The target was a GAF domain-containing protein from Sphingomonas, and the binder an 87-residue minibinder.

Target sequence: MANRALRDAELRILNAPFEDRGWERAIEAIAEATGSHAAQLLGIGGPMLIPLNVFVGAPASYRHYIESAHLHGPCNWRVGSTTVPMAIQHEEHYQAYRLTHQTSDYDDAASEMDIPFGCQSAIVLDQNNLIGLALLRGRRDGPCDAEVLERFAHLRHQMGRAVQMQIALDGEASQLMIGNLDTLHGATVLLDRHGCIAALTPAAETMFADDRPLRLSGISVALQDRGENARLAASLARMLRNEVTGGVEQIRIGRSAQYPKGQWRLFVTRLPQRDDHGLGFEPHIALTIKAAG

Starting binder sequence: RRRRRRRRDDDDDDDIEEMKEIKEFFEKVFDAFREVRKQLKEQIEEKAKKLLEMDDDEEHDVRDEIFDFLAKHIKEMVSDFEEELKE

A model of the two together, with the target as the first chain:
Amino acid sequence: MANRALRDAELRILNAPFEDRGWERAIEAIAEATGSHAAQLLGIGGPMLIPLNVFVGAPASYRHYIESAHLHGPCNWRVGSTTVPMAIQHEEHYQAYRLTHQTSDYDDAASEMDIPFGCQSAIVLDQNNLIGLALLRGRRDGPCDAEVLERFAHLRHQMGRAVQMQIALDGEASQLMIGNLDTLHGATVLLDRHGCIAALTPAAETMFADDRPLRLSGISVALQDRGENARLAASLARMLRNEVTGGVEQIRIGRSAQYPKGQWRLFVTRLPQRDDHGLGFEPHIALTIKAAG
Amino acid sequence: RRRRRRRRDDDDDDDIEEMKEIKEFFEKVFDAFREVRKQLKEQIEEKAKKLLEMDDDEEHDVRDEIFDFLAKHIKEMVSDFEEELKE
Repeated sequence: MANRALRDAELRILNAPFEDRGWERAIEAIAEATGSHAAQLLGIGGPMLIPLNVFVGAPASYRHYIESAHLHGPCNWRVGSTTVPMAIQHEEHYQAYRLTHQTSDYDDAASEMDIPFGCQSAIVLDQNNLIGLALLRGRRDGPCDAEVLERFAHLRHQMGRAVQMQIALDGEASQLMIGNLDTLHGATVLLDRHGCIAALTPAAETMFADDRPLRLSGISVALQDRGENARLAASLARMLRNEVTGGVEQIRIGRSAQYPKGQWRLFVTRLPQRDDHGLGFEPHIALTIKAAG
Repeated sequence: RRRRRRRRDDDDDDDIEEMKEIKEFFEKVFDAFREVRKQLKEQIEEKAKKLLEMDDDEEHDVRDEIFDFLAKHIKEMVSDFEEELKE
């Protein structure tokens, strides 16, 4: 592993929060600098609730597998062995974890994806959040040796600083957006490119109460009435494909005998799509809820 | 108080126009953060050239200084853009 690859990784990490696809380039450079065929930056939990998952070097089927497997449960010895921020877990820690936990489901997954070896560290670890950096190493790469661990230790420190920078940018953007939306437009839900909840105004949080129109379906928005929910889903699909002239649709919802025209007006608004804004927080749709007048 | 459109229809036209204001607001925010990130990247590129010419020990110190500088200035730069957005 050449010193030039290490310097490239350091530079890519430094720029990661400020470039388009900067995190993908940084993770790719880290994999190359450590002779690892794959690497991952994974976020779990947090107030922004969108899983951060930058993964390089594995086939597309890996994403499907990790979404369908319980990779965040106690069988995942990478996550499960993580207890101290910035501490580095590697084969010795994984073996110790296996002695006291049932890990066979994750062992099978790791073998299938040819990532049985590696190391990892929590860049952010608090009550509600985990952001982890991992080297994912196949049988040809082998376990991390002393040189790989030394390079990982150095690079993970730099990643920690860069991740904090991204969190600061996203936090400032989120506060500016939510604070102004709550004041000017009230109950608004922001959805990401997949239709999942990215953020809420405080007024919108109240719209999920039992006597209010919104429901959760996983991390997505749903409506109680099946027909109205189908109309919302169709509107969201059109908006995500950018198929609505003017980028705004209104849906009347909450129809009942007491409210035959619908108790609520739901506005679906396509937000500007600019790949060059550089935020990790990427809302694509605003749902605004108003009482019918 | 912003003057409303001439009345021809009901409040639905005002509400639809309000939703377009959300779009315009997001455009301004995205523009502002793109500019913030551009300025920060230019500062990083300037300092990164120094890193390429330094000893490993000196590089570590300068890199930490770059991150500290950026962390302290993000909130300040965003505050400046927030004032511009209100105009």

All structures and binding outcomes described here were computed, and none was measured in an assay.

The first variant was F25H+V29M+I66V. Binder F25 and V29 lay against target L176 and M177, F25 also reached N180, and I66 only grazed L14. The predicted effect was negative, so the starting design remained the incumbent. H25 met target L184 instead, M29 kept only M177, and V66 rested on L14. Poorer coverage of the nonpolar patch may have contributed, though no edit could be singled out.

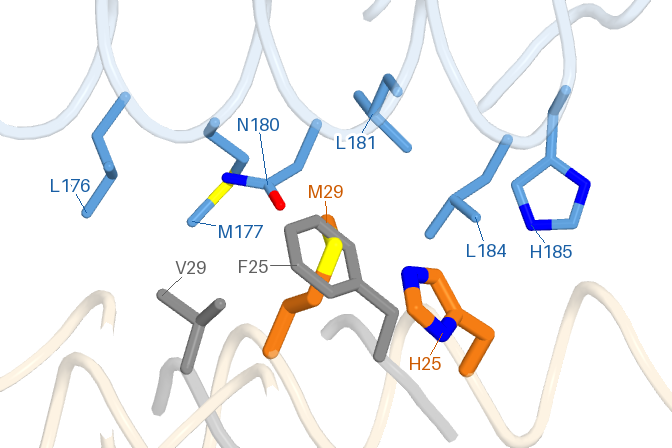
F25H and V29M near target L176, M177, N180 and L184, with old side chains in gray, new ones in orange and target residues in blue. Only one of the repeated predictions is pictured each time, with dashes for its possible hydrogen bonds; only those that persist from model to model count as bonds in the text.

F25V alone replaced the same ring beside target L176, M177 and N180. The calculation favored it, and it became the incumbent. V25 sat against target N180 and L181, suggesting that a compact nonpolar side chain fitted this helix face better than a ring.

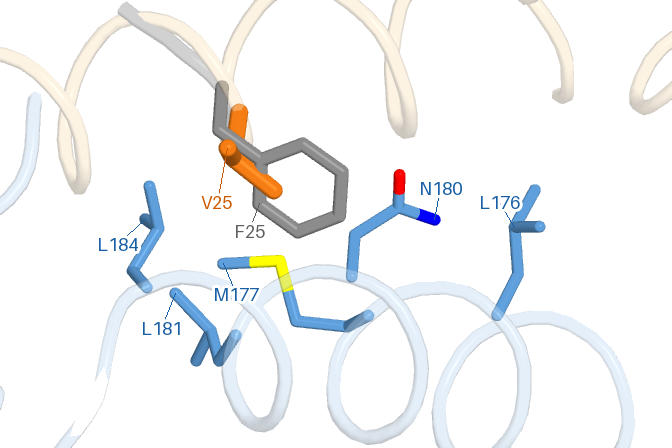
F25V beside target L176, M177, N180 and L181.

D15N+R34V+R37K altered charged binder residues. D15 formed salt bridges with target R265 and K290, R34 paired with D276 near the like-charged R274, and R37 hydrogen-bonded to the backbone of P17, F18, E19 and H277. Predicted binding was essentially unchanged, and the incumbent stayed. The salt bridges at 15 and 34 disappeared, but V34 touched target D276 and H277, and K37 still bonded to the backbone. Relief of the repulsion from R274 may have offset the losses.

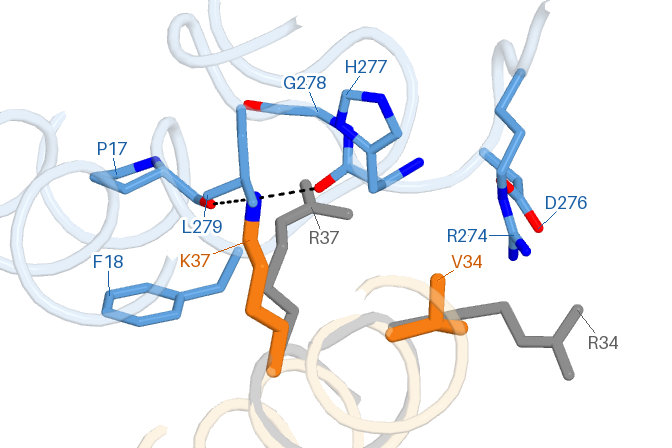
R37K and R34V with target P17, F18, R274, D276 and H277.

In R5H+F26L, binder R5 had no lasting target contact, while F26 nestled among target M177, L271, P272 and P283. The predicted effect was neutral, and neither edit was kept. H5 remained unengaged and L26 reached the same partners, so this pocket apparently did not require an aromatic ring.

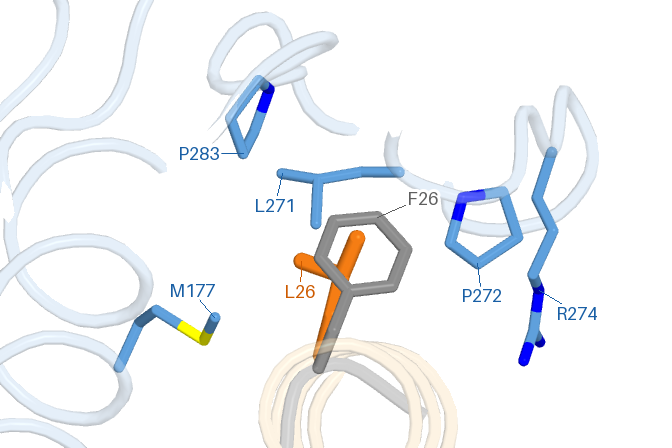
F26L among target M177, L271, P272 and P283.

D12H+F26L+I44T combined that pocket edit with changes to binder D12, which paired with target R265, and I44, which lay on L14 and F18. The calculation showed no clear preference, leaving the incumbent in place. H12 merely brushed target Q250, T44 retained only L14, and L26 again occupied the pocket. The lost contacts appeared to be dispensable.

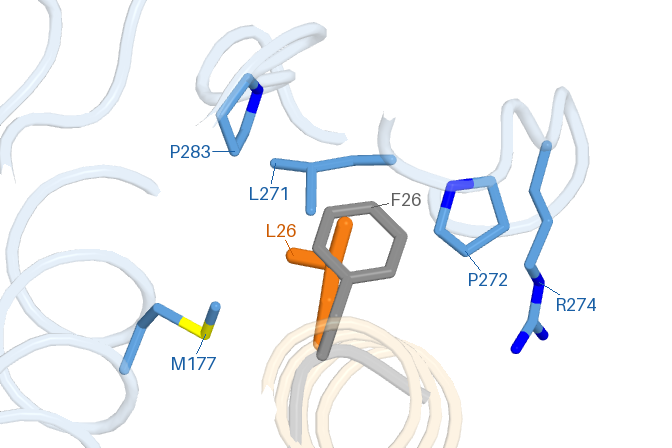
F26L with target M177, L271, P272, R274 and P283.

L85M changed a residue near the binder's C-terminus that leaned on target L176. Predicted binding stayed about level, and the edit was not adopted. M85 leaned on the same leucine, as might be expected of a similarly sized nonpolar side chain.

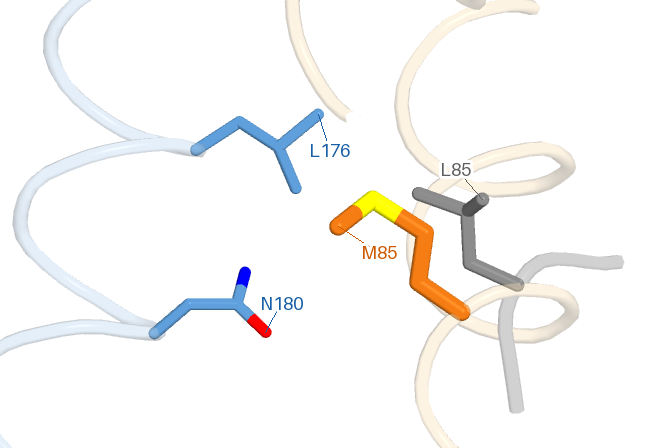
L85M next to target L176 and N180.

D12H+F26W again edited the binder's partner for target R265 and its ring in the M177, L271, P272 and P283 pocket. There was no appreciable predicted change, and the incumbent stood. H12 lost the salt bridge, while W26 added target F281 and a hydrogen bond to the P272 backbone. Binder F30 and R34 lost packing with target L279 and D276, respectively, possibly cancelling any benefit.

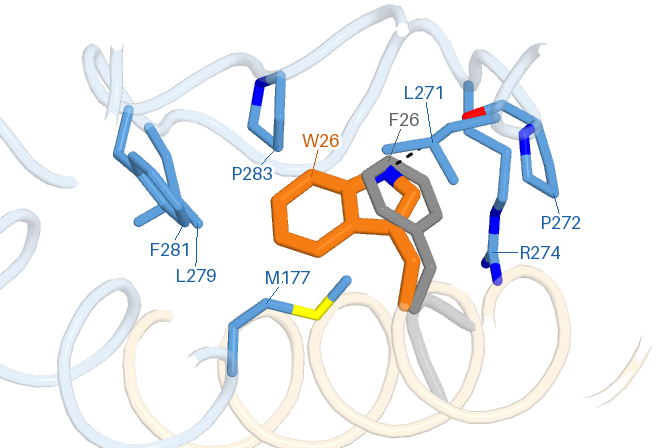
F26W with target M177, L271, P272, F281 and P283.

Next came D15M+F67E+A71K. Binder D15 contacted target R265, K290 and F267, F67 covered L14, R161, A162 and M165, and A71 skimmed M165. The predicted effect was negligible, and the edits were dropped. M15 disengaged, K71 still only skimmed M165, and E67 formed a salt bridge with target R161 as binder D68 lost its own. The contacts did not explain why so much lost packing was tolerated.

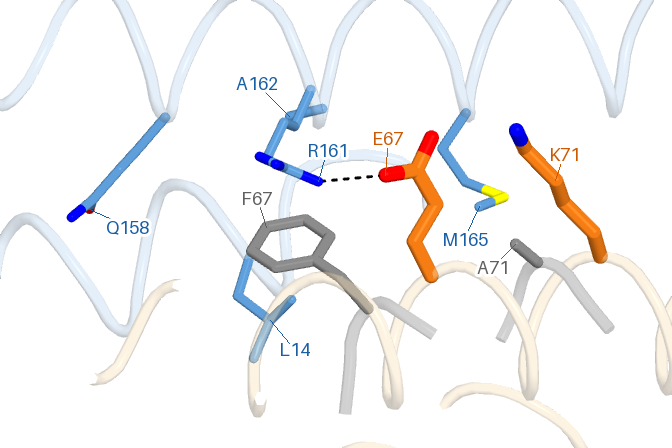
F67E and A71K near target L14, R161, A162 and M165.

V25A+F33Y edited binder V25, on target N180 and L181, and F33, on E172, A173, L176 and L279. A large predicted loss followed, and the incumbent was retained. The binder shifted on the target, leaving A25 only glancing L184 and Y33 against A173 and M177. Alanine may have been too small, or the added hydroxyl poorly accommodated, or both.

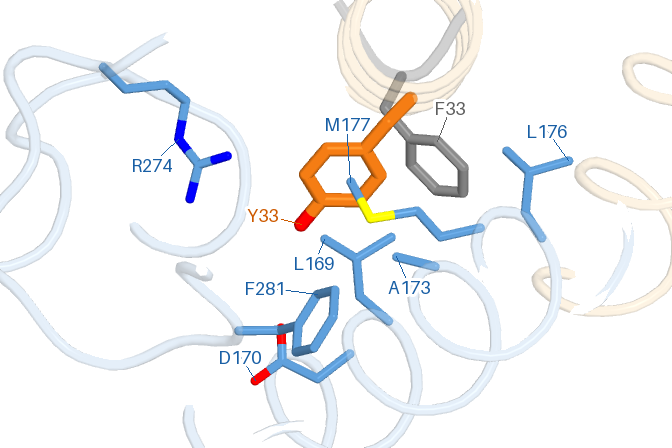
F33Y with target L169, A173, L176 and M177.

In E21D+R63Y+L85M, binder E21 had no persistent partner, R63 paired with target E10 close to the like-charged R7, and L85 touched L176. This variant gave a predicted gain and became the incumbent. Y63 lay across target E10, L14 and Q158 and hydrogen-bonded to the L14 backbone. D21 lightly brushed L184 and H185, and M85 stayed on L176. Broader packing and less repulsion at 63 were a plausible cause, since L85M had been neutral alone, but R63Y was not separated from E21D.

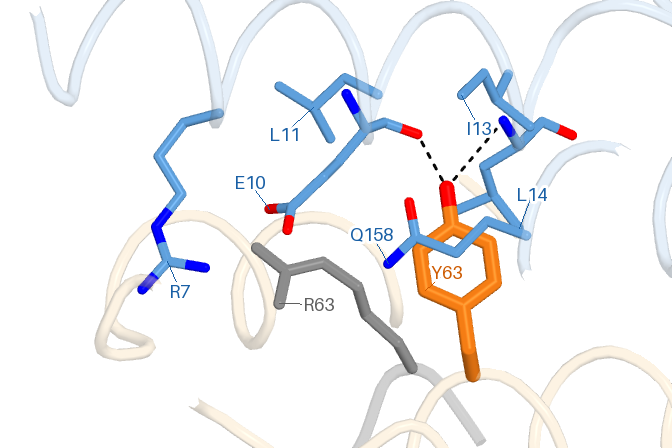
R63Y with target R7, E10, L14 and Q158.

F33H+D56W+F67E replaced binder F33, now against target L169, E172, A173 and L279, together with D56, marginally near R7, and F67, on L14, R161, A162 and M165. The calculation disfavored it, so it was set aside. H33 contacted target A173 and M177, W56 hardly engaged R7, and E67 again paired with R161. Because F67E had appeared in a neutral variant, the more polar ring at 33 was a likely, though unproven, contributor.

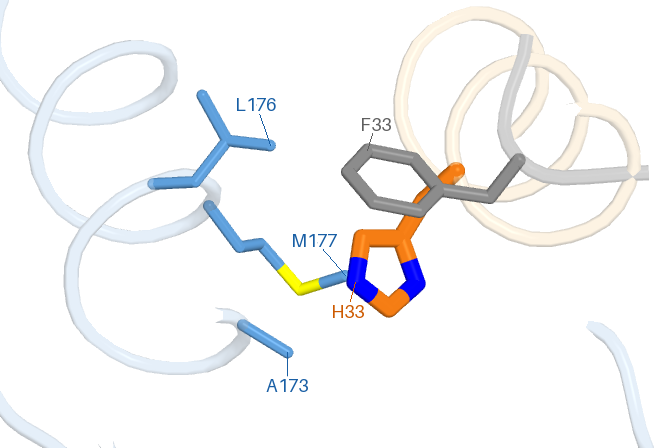
F33H near target A173, L176 and M177, with the old binder superimposed on the new pose.

K23Y changed a binder lysine that hydrogen-bonded to the backbone of target G246 and rested on T269 and P272. Predicted binding was about the same, and K23 was kept. Y23 preserved the packing and bonded to the backbone of target R270 instead, apparently an even exchange.

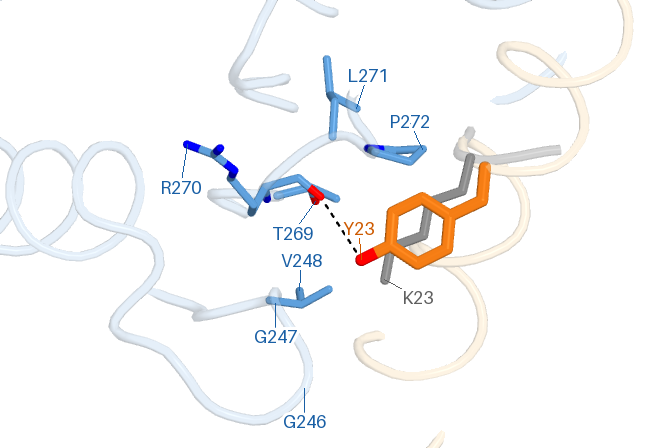
K23Y with target G246, T269, R270 and P272.

V29D edited the binder valine lying on target L176 and M177. Predicted binding was reduced, and the edit was rejected. D29 kept both neighbors and added a hydrogen bond to target N180. That bond probably could not repay the cost of stripping water from a carboxylate on a nonpolar surface.

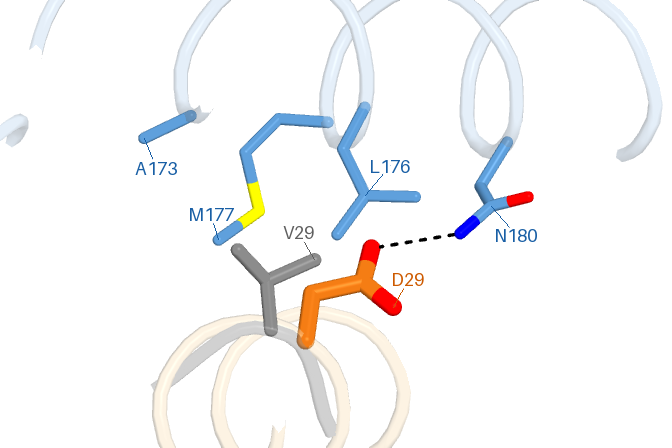
V29D against target A173, L176, M177 and N180.

F33Y alone added a hydroxyl to the binder ring lodged among target L169, E172, A173 and L279. The result was a predicted loss, and the incumbent held. Y33 kept these partners and hydrogen-bonded to the A173 backbone. Consistent with the earlier variants at 33, the site seemed to prefer a wholly nonpolar ring, even when a polar group found a partner.

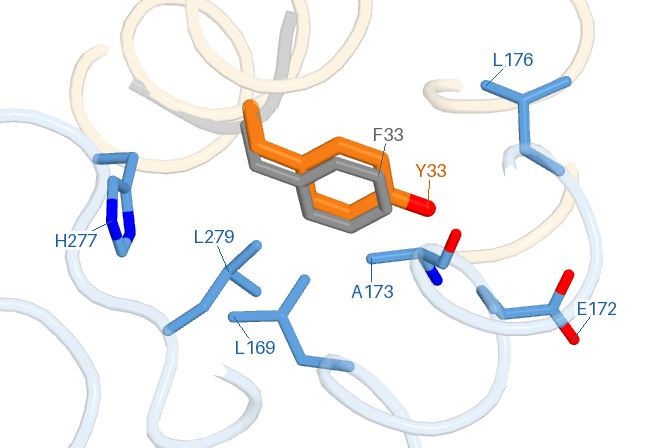
F33Y among target L169, E172, A173 and L279.

D55H changed a binder loop residue in slight contact with target R7. The calculation was indifferent, and the edit was not carried forward. H55 had no regular target contact, suggesting that this peripheral position contributed little.

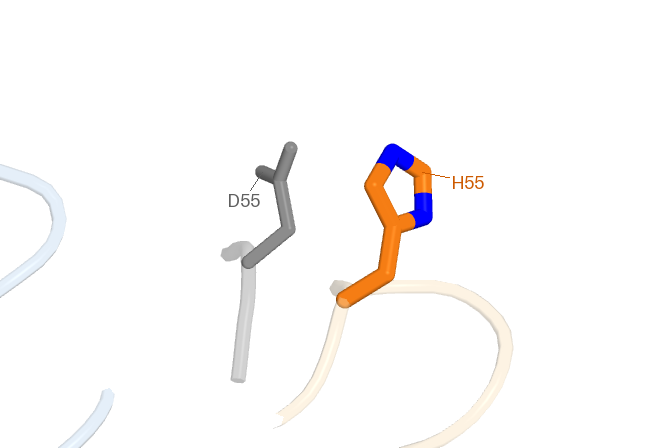
D55H with the old binder superimposed on the new pose and no target residue near enough to draw.

In E27N+L40Q+F67L, binder E27 touched target P272 and paired with R274, L40 lay on F18, and F67 spanned L14, R161, A162 and M165. The predicted effect was strongly negative, and the incumbent remained. The binder moved, with N27 scarcely reaching P272, Q40 detached, and L67 on M165 and A168. Weakening several separate anchors at once may have unseated it, though their individual shares were unresolved.

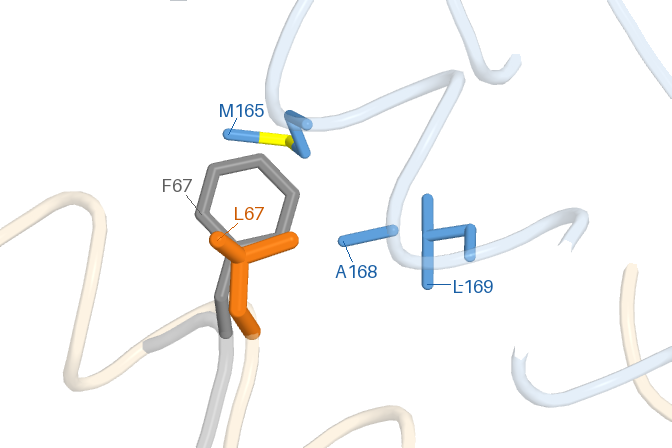
F67L near target M165, A168 and L169, with the old binder superimposed on the new pose.

F69A+I74L edited binder F69, which made no sustained target contact, and I74, which rested on target M165 and L169. Predicted binding was improved, and this variant became the incumbent. A69 stayed clear of the target, whereas L74 settled against A168, L169 and E172, and binder F30 gained target F281 and P283. Leucine may have fitted better, or both new residues may have favored the binder's helix, but neither edit was tested alone.

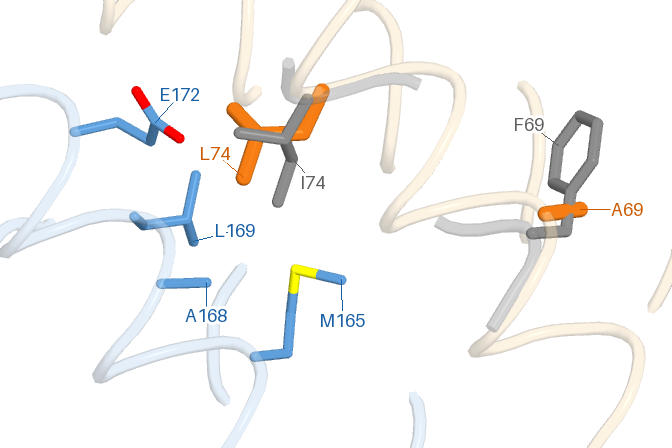
I74L and F69A with target M165, A168, L169 and E172.

The best design overall carried E21D+F25V+R63Y+F69A+I74L+L85M. It showed a large predicted gain over the start, with a confidently modelled interface.

Final binder sequence: RRRRRRRRDDDDDDDIEEMKDIKEVFEKVFDAFREVRKQLKEQIEEKAKKLLEMDDDEEHDVYDEIFDALAKHLKEMVSDFEEEMKE

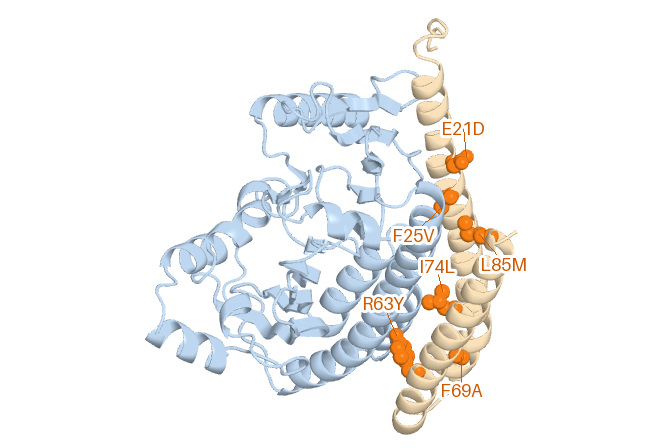
The final complex, with the target in pale blue, the binder in pale orange and side chains that differ from the start as orange spheres.

The predictions favored a nonpolar face on the binder's first helix, covering the target surface from L169 to L181 and the loop around P272 and L279. Valine suited binder positions 25 and 29, and phenylalanine suited 33. Position 26 tolerated leucine, phenylalanine or tryptophan, while the unvaried M19, I22 and F30 supplied further packing. On the second helix, the favored variants placed tyrosine at 63, against target E10, L14 and Q158, and leucine at 74, against A168, L169 and E172, although each arrived with other edits.

The salt bridges from binder positions 12, 15 and 34 appeared replaceable. The calculations disfavored aspartate at 29 and tyrosine at 33 despite their added hydrogen bonds, and also disfavored combinations containing histidine at 25 or 33, methionine at 29 or alanine at 25. They likewise argued against giving up binder E27, L40 and F67 together, which engaged target R274, F18 and the patch around L14 and M165.